The target is the SbsA Ig-like domain-containing protein from Spirosoma telluris.

Target sequence: MIGMAPFENGAQSVSTSTSVVTLRFSQKMDTRYYSFGKGPLGIESMARVKRLLGFSEDAKSFSFELEVKPNQRCQLMIGSSFRNENGDRLKPYLIDFKTID

Starting minibinder: NKLFVFNIDGQYIIINAPDADPEALKIALKEFFGQDGDLTKVKKADAAVDKMAKTKDYDQFEKDIERIGKAYVASQ

The predicted pose of the binder on its target:
Amino acid sequence: MIGMAPFENGAQSVSTSTSVVTLRFSQKMDTRYYSFGKGPLGIESMARVKRLLGFSEDAKSFSFELEVKPNQRCQLMIGSSFRNENGDRLKPYLIDFKTID
Amino acid sequence: NKLFVFNIDGQYIIINAPDADPEALKIALKEFFGQDGDLTKVKKADAAVDKMAKTKDYDQFEKDIERIGKAYVASQ
């Protein structure tokens, strides 16, 4: 199971001052694997990964910096390369939100 | 571990995996290239991974994947 901060997925009023996103996992993850790609709305809606900050020490969260444009719908696909310690792969997770300003 | 960042005309594909695990790269690339139903790109990506696994030329691998991702021709 995956969650995220500092905003909920699907949020419609995310500030462009938001720069760091943290994915939270219900299980300890295998830190050797991760992937990111575009969502179904294509490149123009793709939030850019500006910097990878990596897994937490307990391997239950992953952080990265986003670059987003104001007042538009933004997407980023979290790929199934993410997996727990047992090799159970994450179901692809679409980050999908809208910025204000 | 080896981090790969592919930039295909603004489309980012980011994959991190152990460099002793080429099957992880094939699965990840299939996830992204196979979305449009173009099995040709998936087959070419598999071959590029196999070549990279033998040669250990990671720079050429990144170039190969970026070229594959640009496979349909812009008119000239």

All structures and binding outcomes here are computed predictions, not measurements.

## Position 16, aspartate

What happens if we change the binder's N to D at position 16? Predicted affinity falls. N16, on the second strand, pairs backbones with target Y34, packs against it and hydrogen bonds to the backbone of target R32. Aspartate lacks the amide's donor, which may matter, but the mutant cannot be placed reliably. The starting design remains the current lead.

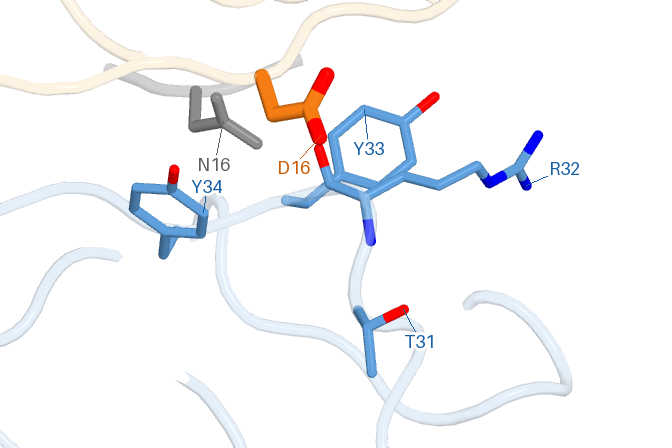
N to D at position 16 near target R32 and Y34, with the old side chain gray, the new one orange and the target blue. Only one of the repeated predictions is pictured each time, with dashes for its possible hydrogen bonds; the text goes by what most predictions agree on, which may be fewer bonds.

## Position 28, leucine

How does A to L at position 28 fare? It is predicted to be deleterious. A28, in the first helix, only grazes target S81. Leucine may be too bulky here, though the mutant's placement is too uncertain to tell.

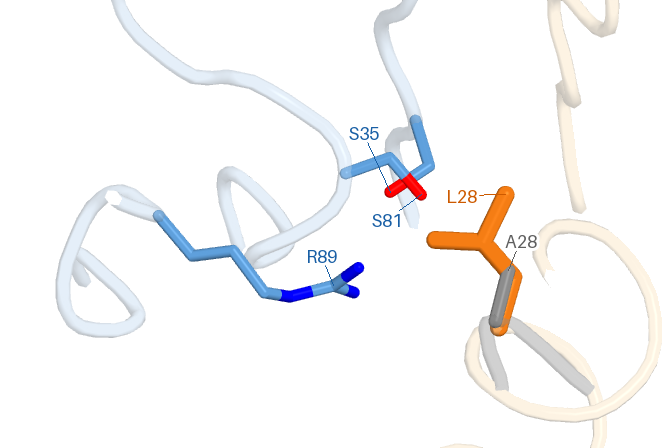
A to L at position 28, laid onto the earlier design's pose, with target S35, S81 and R89.

## Position 12, proline

What about Y to P at position 12, in the second strand? Predicted affinity rises sharply, and this mutant becomes the current lead. Proline gives up tyrosine's hydrogen bond to target R48 but still packs against it. Binder A17 loses touch with target Y33, while binder D9 reaches target I43, G10's backbone bonds to target R48, and Q11 bonds to the backbone of target M46. Proline's rigid ring probably shapes the adjoining loop to fit the target.

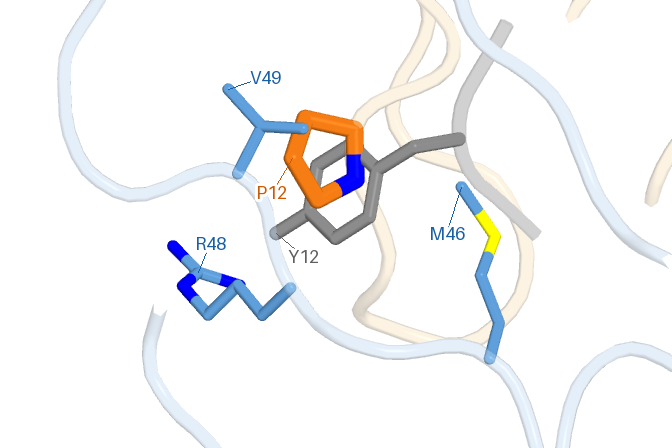
Y to P at position 12, with target M46, R48 and V49.

## Position 13, leucine

Does I to L at position 13 make a difference? Yes, predicted affinity rises, and we carry this mutation forward alongside P12. I13 packs against target M46, whereas leucine only brushes target F36 and G37. The benefit seems indirect: binder F32 now rests on target G37 and I43, perhaps because leucine's different branching lets it settle.

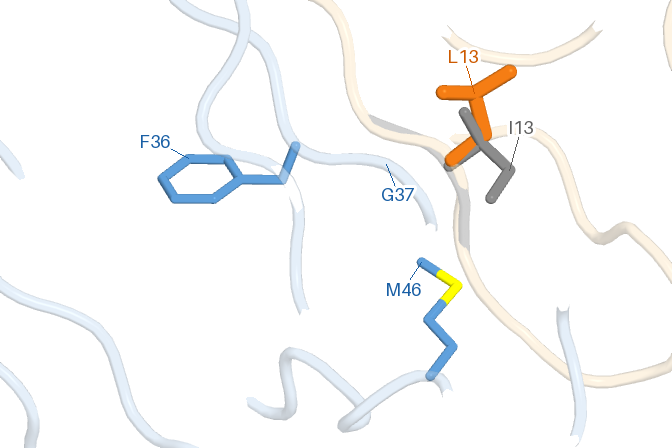
I to L at position 13, with target F36, G37 and M46.

## Position 32, tyrosine

What does one added hydroxyl do, in F to Y at position 32? Predicted affinity falls steeply. From the first helix, F32 packs against target G37, K38 and I43 and makes a backbone hydrogen bond to K38. Tyrosine loses that bond and the I43 contact. Binder Q35 and Y72 also lose their hydrogen bonds to K38, although binder D36 gains a salt bridge to it. The hydroxyl probably suits this close, partly nonpolar fit poorly.

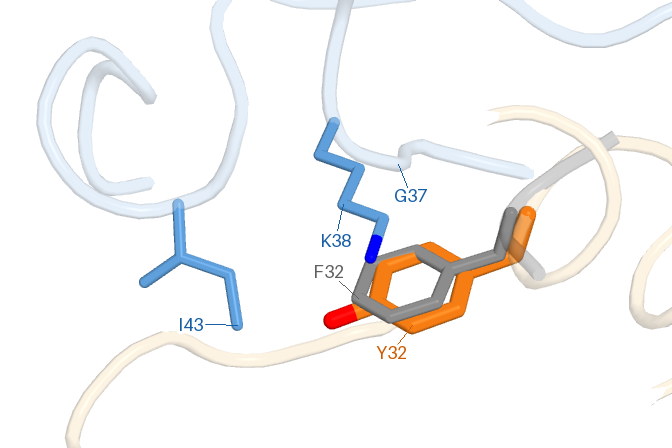
F to Y at position 32, with target G37, K38 and I43.

## Position 12, glutamine

Now, what of P to Q at position 12? The mutation is predicted to be deleterious. Glutamine keeps proline's contact with target R48, adds target M46 and V49, and bonds to V49's backbone; the salt bridge from binder D36 also appears. Yet binder I8 and D9 leave target I43, and binder Q11 loses its bond to M46. Local gains apparently cannot make up for a displaced loop.

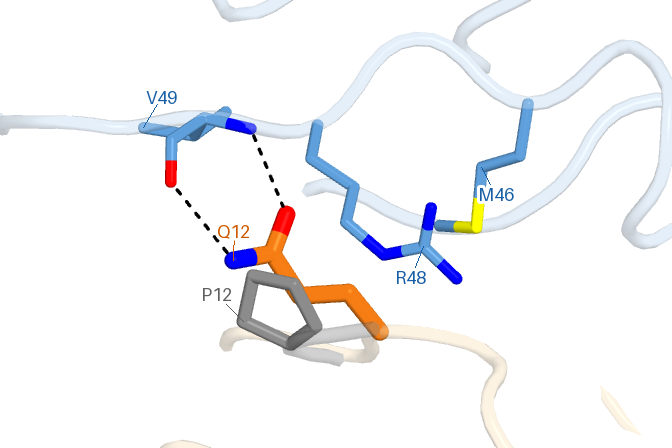
P to Q at position 12, with target M46, R48 and V49.

## Position 18, lysine

How does the interface respond to P to K at position 18? Predicted affinity falls a long way. P18, in the loop after the second strand, lies against target R32 and Y33. Lysine retains that packing and adds a backbone hydrogen bond with R32, but brings a positive charge close to the arginine. Repulsion is a likely cause, possibly with lost rigidity.

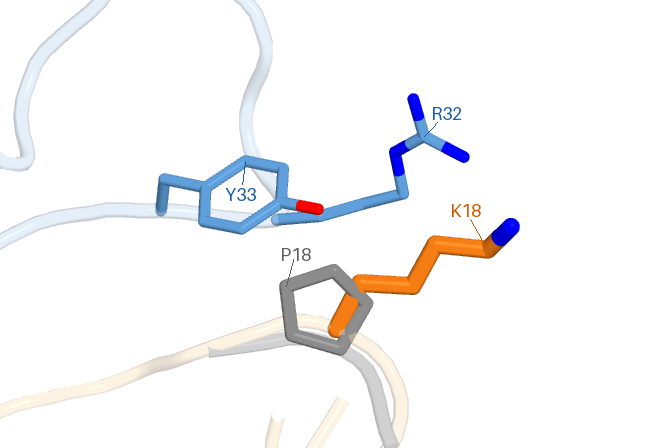
P to K at position 18, with target R32 and Y33.

## Position 16, phenylalanine

And N to F at position 16? This is predicted to be deleterious. The ring packs against target R32 and Y34, backbone pairing survives, and binder I14 gains contact with Y34. However, the side-chain bond to R32's backbone goes, as does binder F32's bond to target K38. Neither phenylalanine nor aspartate can donate as asparagine does, which suggests the amide matters.

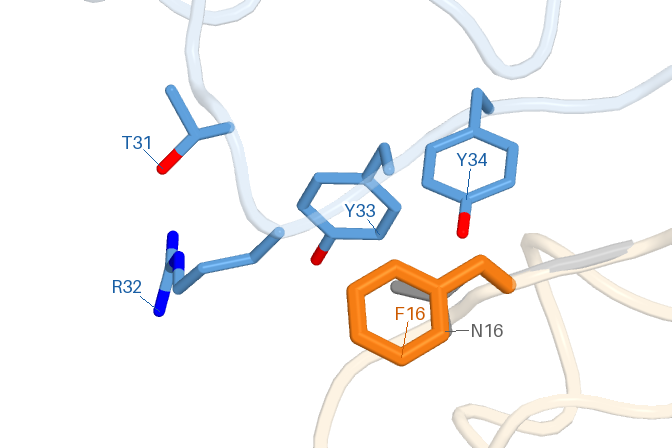
N to F at position 16, with target R32, Y33 and Y34.

## Position 8, tyrosine

What follows from I to Y at position 8, in the first strand? We see a large fall in predicted affinity. Both side chains touch target I43, but with tyrosine, binder D9 loses I43 and binder P12 loses target R48. The larger ring may push this stretch out of position.

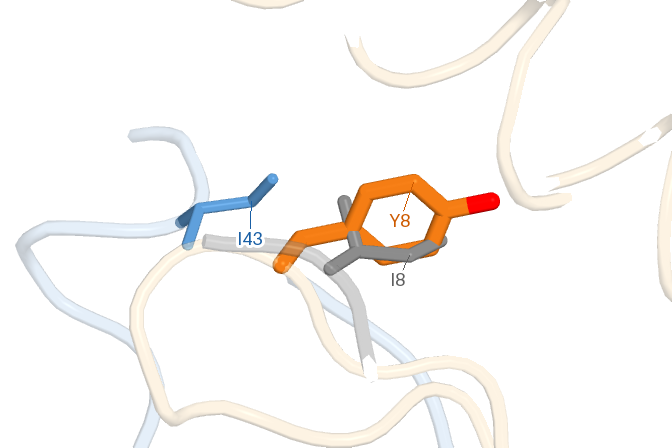
I to Y at position 8, with target I43.

## Position 12, serine

How does a small polar residue do, with P to S at position 12? It is predicted to be strongly deleterious. Serine loses the packing on target R48 and scarcely reaches target F36 and M46. Binder F32 lets go of target I43, and it and binder Q35 lose bonds to target K38, which pairs with binder D36. Serine offers neither proline's rigidity nor glutamine's reach, which may explain the larger loss.

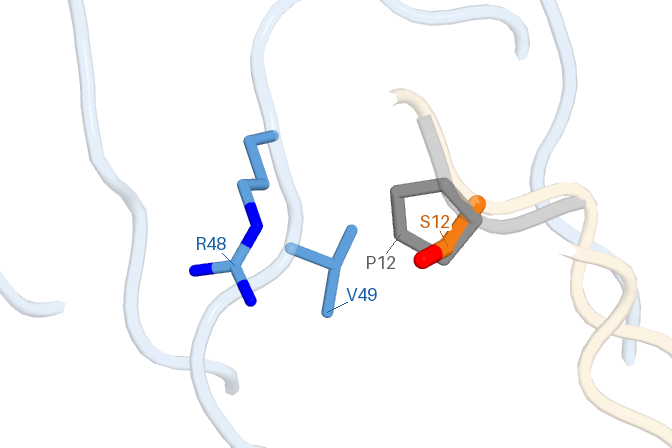
P to S at position 12, with target R48 and V49.

## Position 28, tyrosine

What would you expect from A to Y at position 28? Predicted affinity falls sharply. Alanine lies lightly against target S35 and S81, while tyrosine packs on target S35 and F36 and bonds to F36's backbone. But binder F32, one helical turn away, loses target G37 and I43. Together with the leucine mutant, this suggests that bulk here keeps the helix from seating.

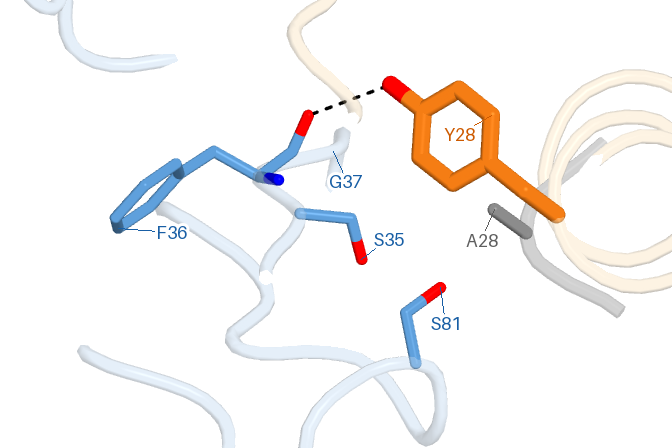
A to Y at position 28, with target S35, F36, G37 and S81.

## Position 10, asparagine

Where does G to N at position 10 take us? To a much lower predicted affinity. In the current lead, this loop glycine only skims target R48, and asparagine makes a backbone hydrogen bond to it. Yet binder F32 loses target I43, and target K38 trades its bonds to binder Q35 and Y72 for the D36 salt bridge. The turn may need glycine's flexibility, though the local contacts do not explain these distant losses.

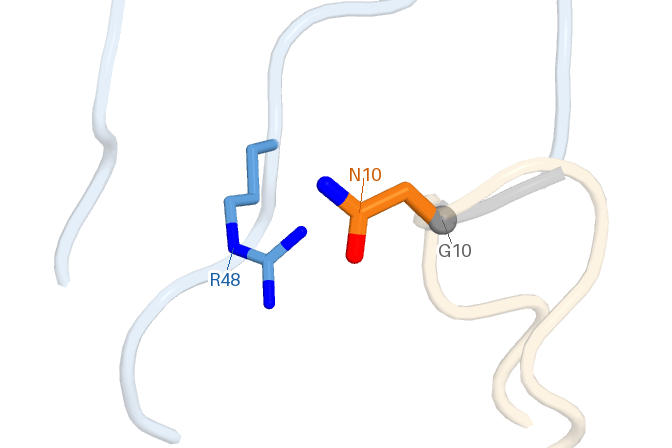
G to N at position 10, with target R48.

## Position 11, alanine

What if we shorten a side chain, with Q to A at position 11? The mutation is predicted to be highly deleterious. Q11, in the second strand, packs against target I43 and M46 and bonds to M46's backbone. Alanine keeps only I43. Binder P12 picks up M46, but binder I8 and D9 lose I43 and binder I14 loses target L52. Glutamine seems to anchor this region.

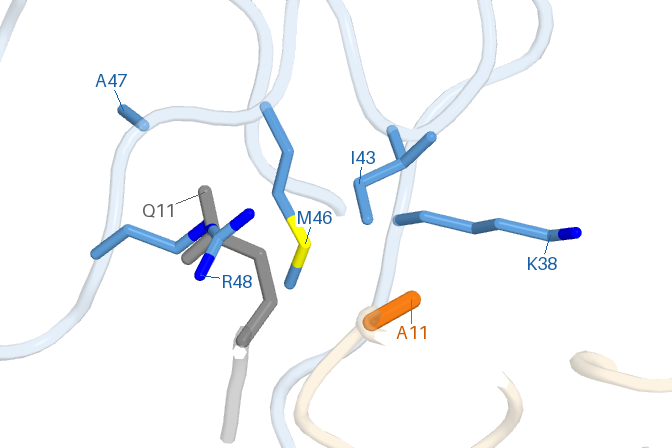
Q to A at position 11, with target I43, M46 and R48.

## Position 72, histidine

What does Y to H at position 72, in the third helix, do? Predicted affinity falls substantially. Y72 packs against target K38 and hydrogen bonds to it, whereas histidine, probably too short, makes no lasting target contact. The interface also shifts: binder F32 gains target S35, F36 and M77, while binder I8 and D9 lose target I43 and binder P12 loses target R48.

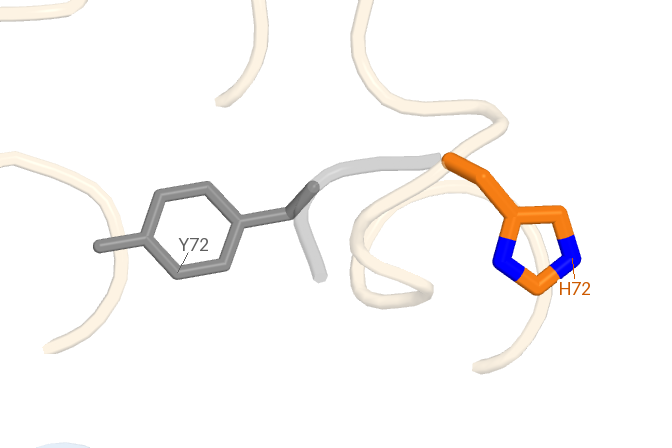
Y to H at position 72, with the old binder laid onto the new pose and no target residue near enough to draw.

## Position 11, leucine

How about Q to L at position 11? Predicted affinity falls, though less than with alanine. Leucine keeps the packing on target I43 and M46 and adds target R48, but cannot bond to M46's backbone, and binder D9 loses I43. Comparing the two mutants suggests that both glutamine's length and its polar tip contribute.

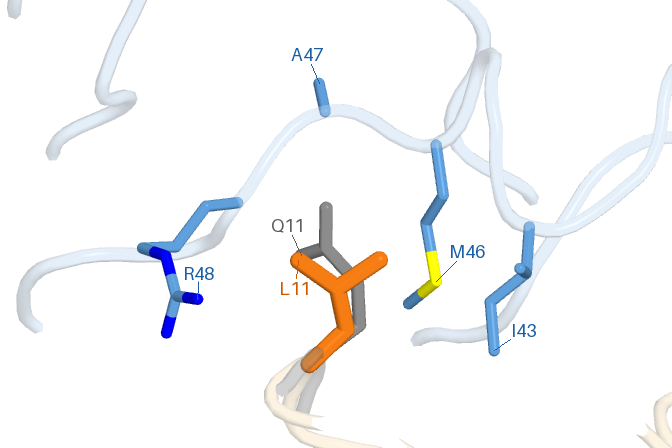
Q to L at position 11, with target I43, M46 and R48.

## Position 14, tryptophan

What comes of I to W at position 14, in the second strand? It is predicted to be strongly deleterious. I14 pairs backbones with target F36 and packs against target F36, V49 and L52. Tryptophan keeps the pairing and bonds to V49's backbone, but stops packing on F36. Binder Q11 gains target R48, while binder D9 and F32 lose target I43 and F32 loses its bond to target K38. The indole is probably too large for this hydrophobic patch.

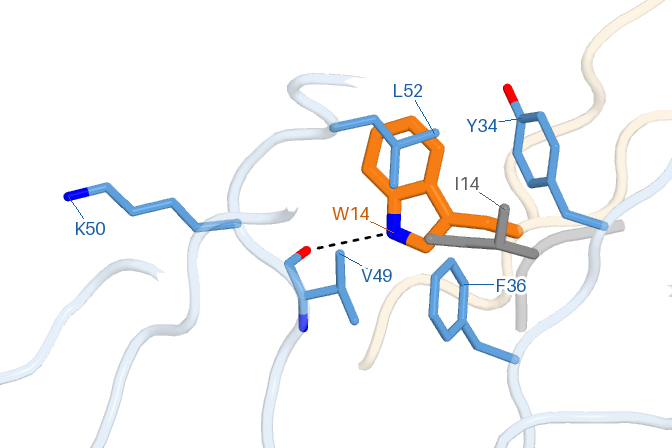
I to W at position 14, with target F36, V49 and L52.

## Position 1, glutamine

Does N to Q at position 1 matter? It is predicted to be neutral, so we keep the current lead. N1 hardly reaches target R32, and the longer glutamine packs against it. A contact from a presumably mobile chain end seems to add little.

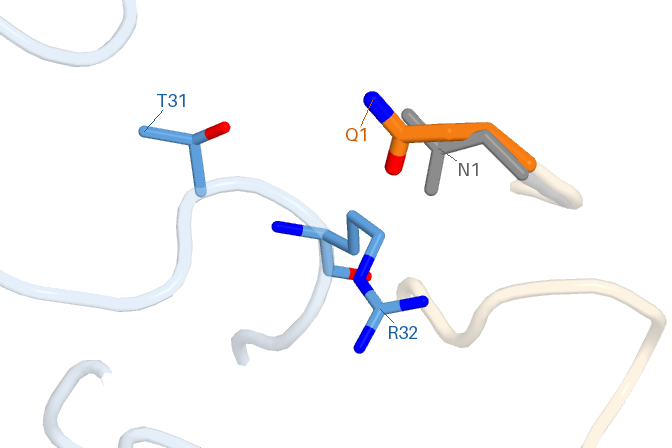
N to Q at position 1, with target T31 and R32.

## What the target asks for

The best design carries Y to P at position 12 and I to L at position 13. Its modelled interface is confident, and its predicted affinity is far above the starting design's.

Final sequence: NKLFVFNIDGQPLIINAPDADPEALKIALKEFFGQDGDLTKVKKADAAVDKMAKTKDYDQFEKDIERIGKAYVASQ

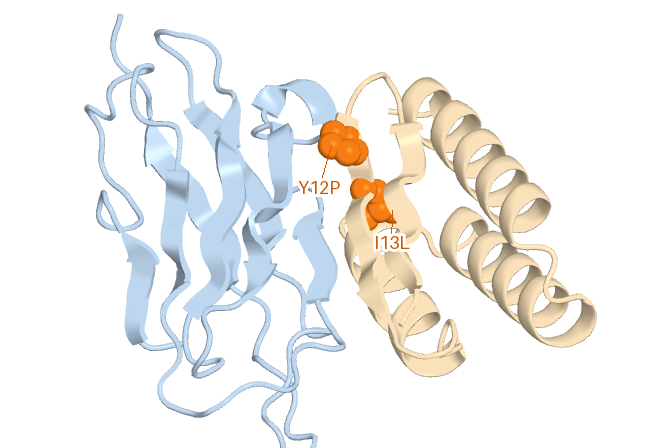
The final complex, with the target pale blue, the binder pale orange and the side chains changed from the start as orange spheres.

The predictions favor a binder strand that pairs with target Y34 and F36, with a compact hydrophobic residue at binder position 14 and an amide donor at 16. Near target I43, M46 and R48, they favor binder I8, G10, Q11, a rigid P12 and L13. Around target K38, they favor a nonpolar ring at binder position 32, supported by hydrogen bonds from Q35 and Y72. Binder L3, D21, E23, A24, I27 and E31 also contact the target, but were not varied.

The predictions argue against a positive charge at binder position 18, beside target R32, and against extra bulk at binder positions 8, 14 and 28. Above all, they discourage gaining a local contact at the expense of the packing on target I43 or the hydrogen bonds to target K38.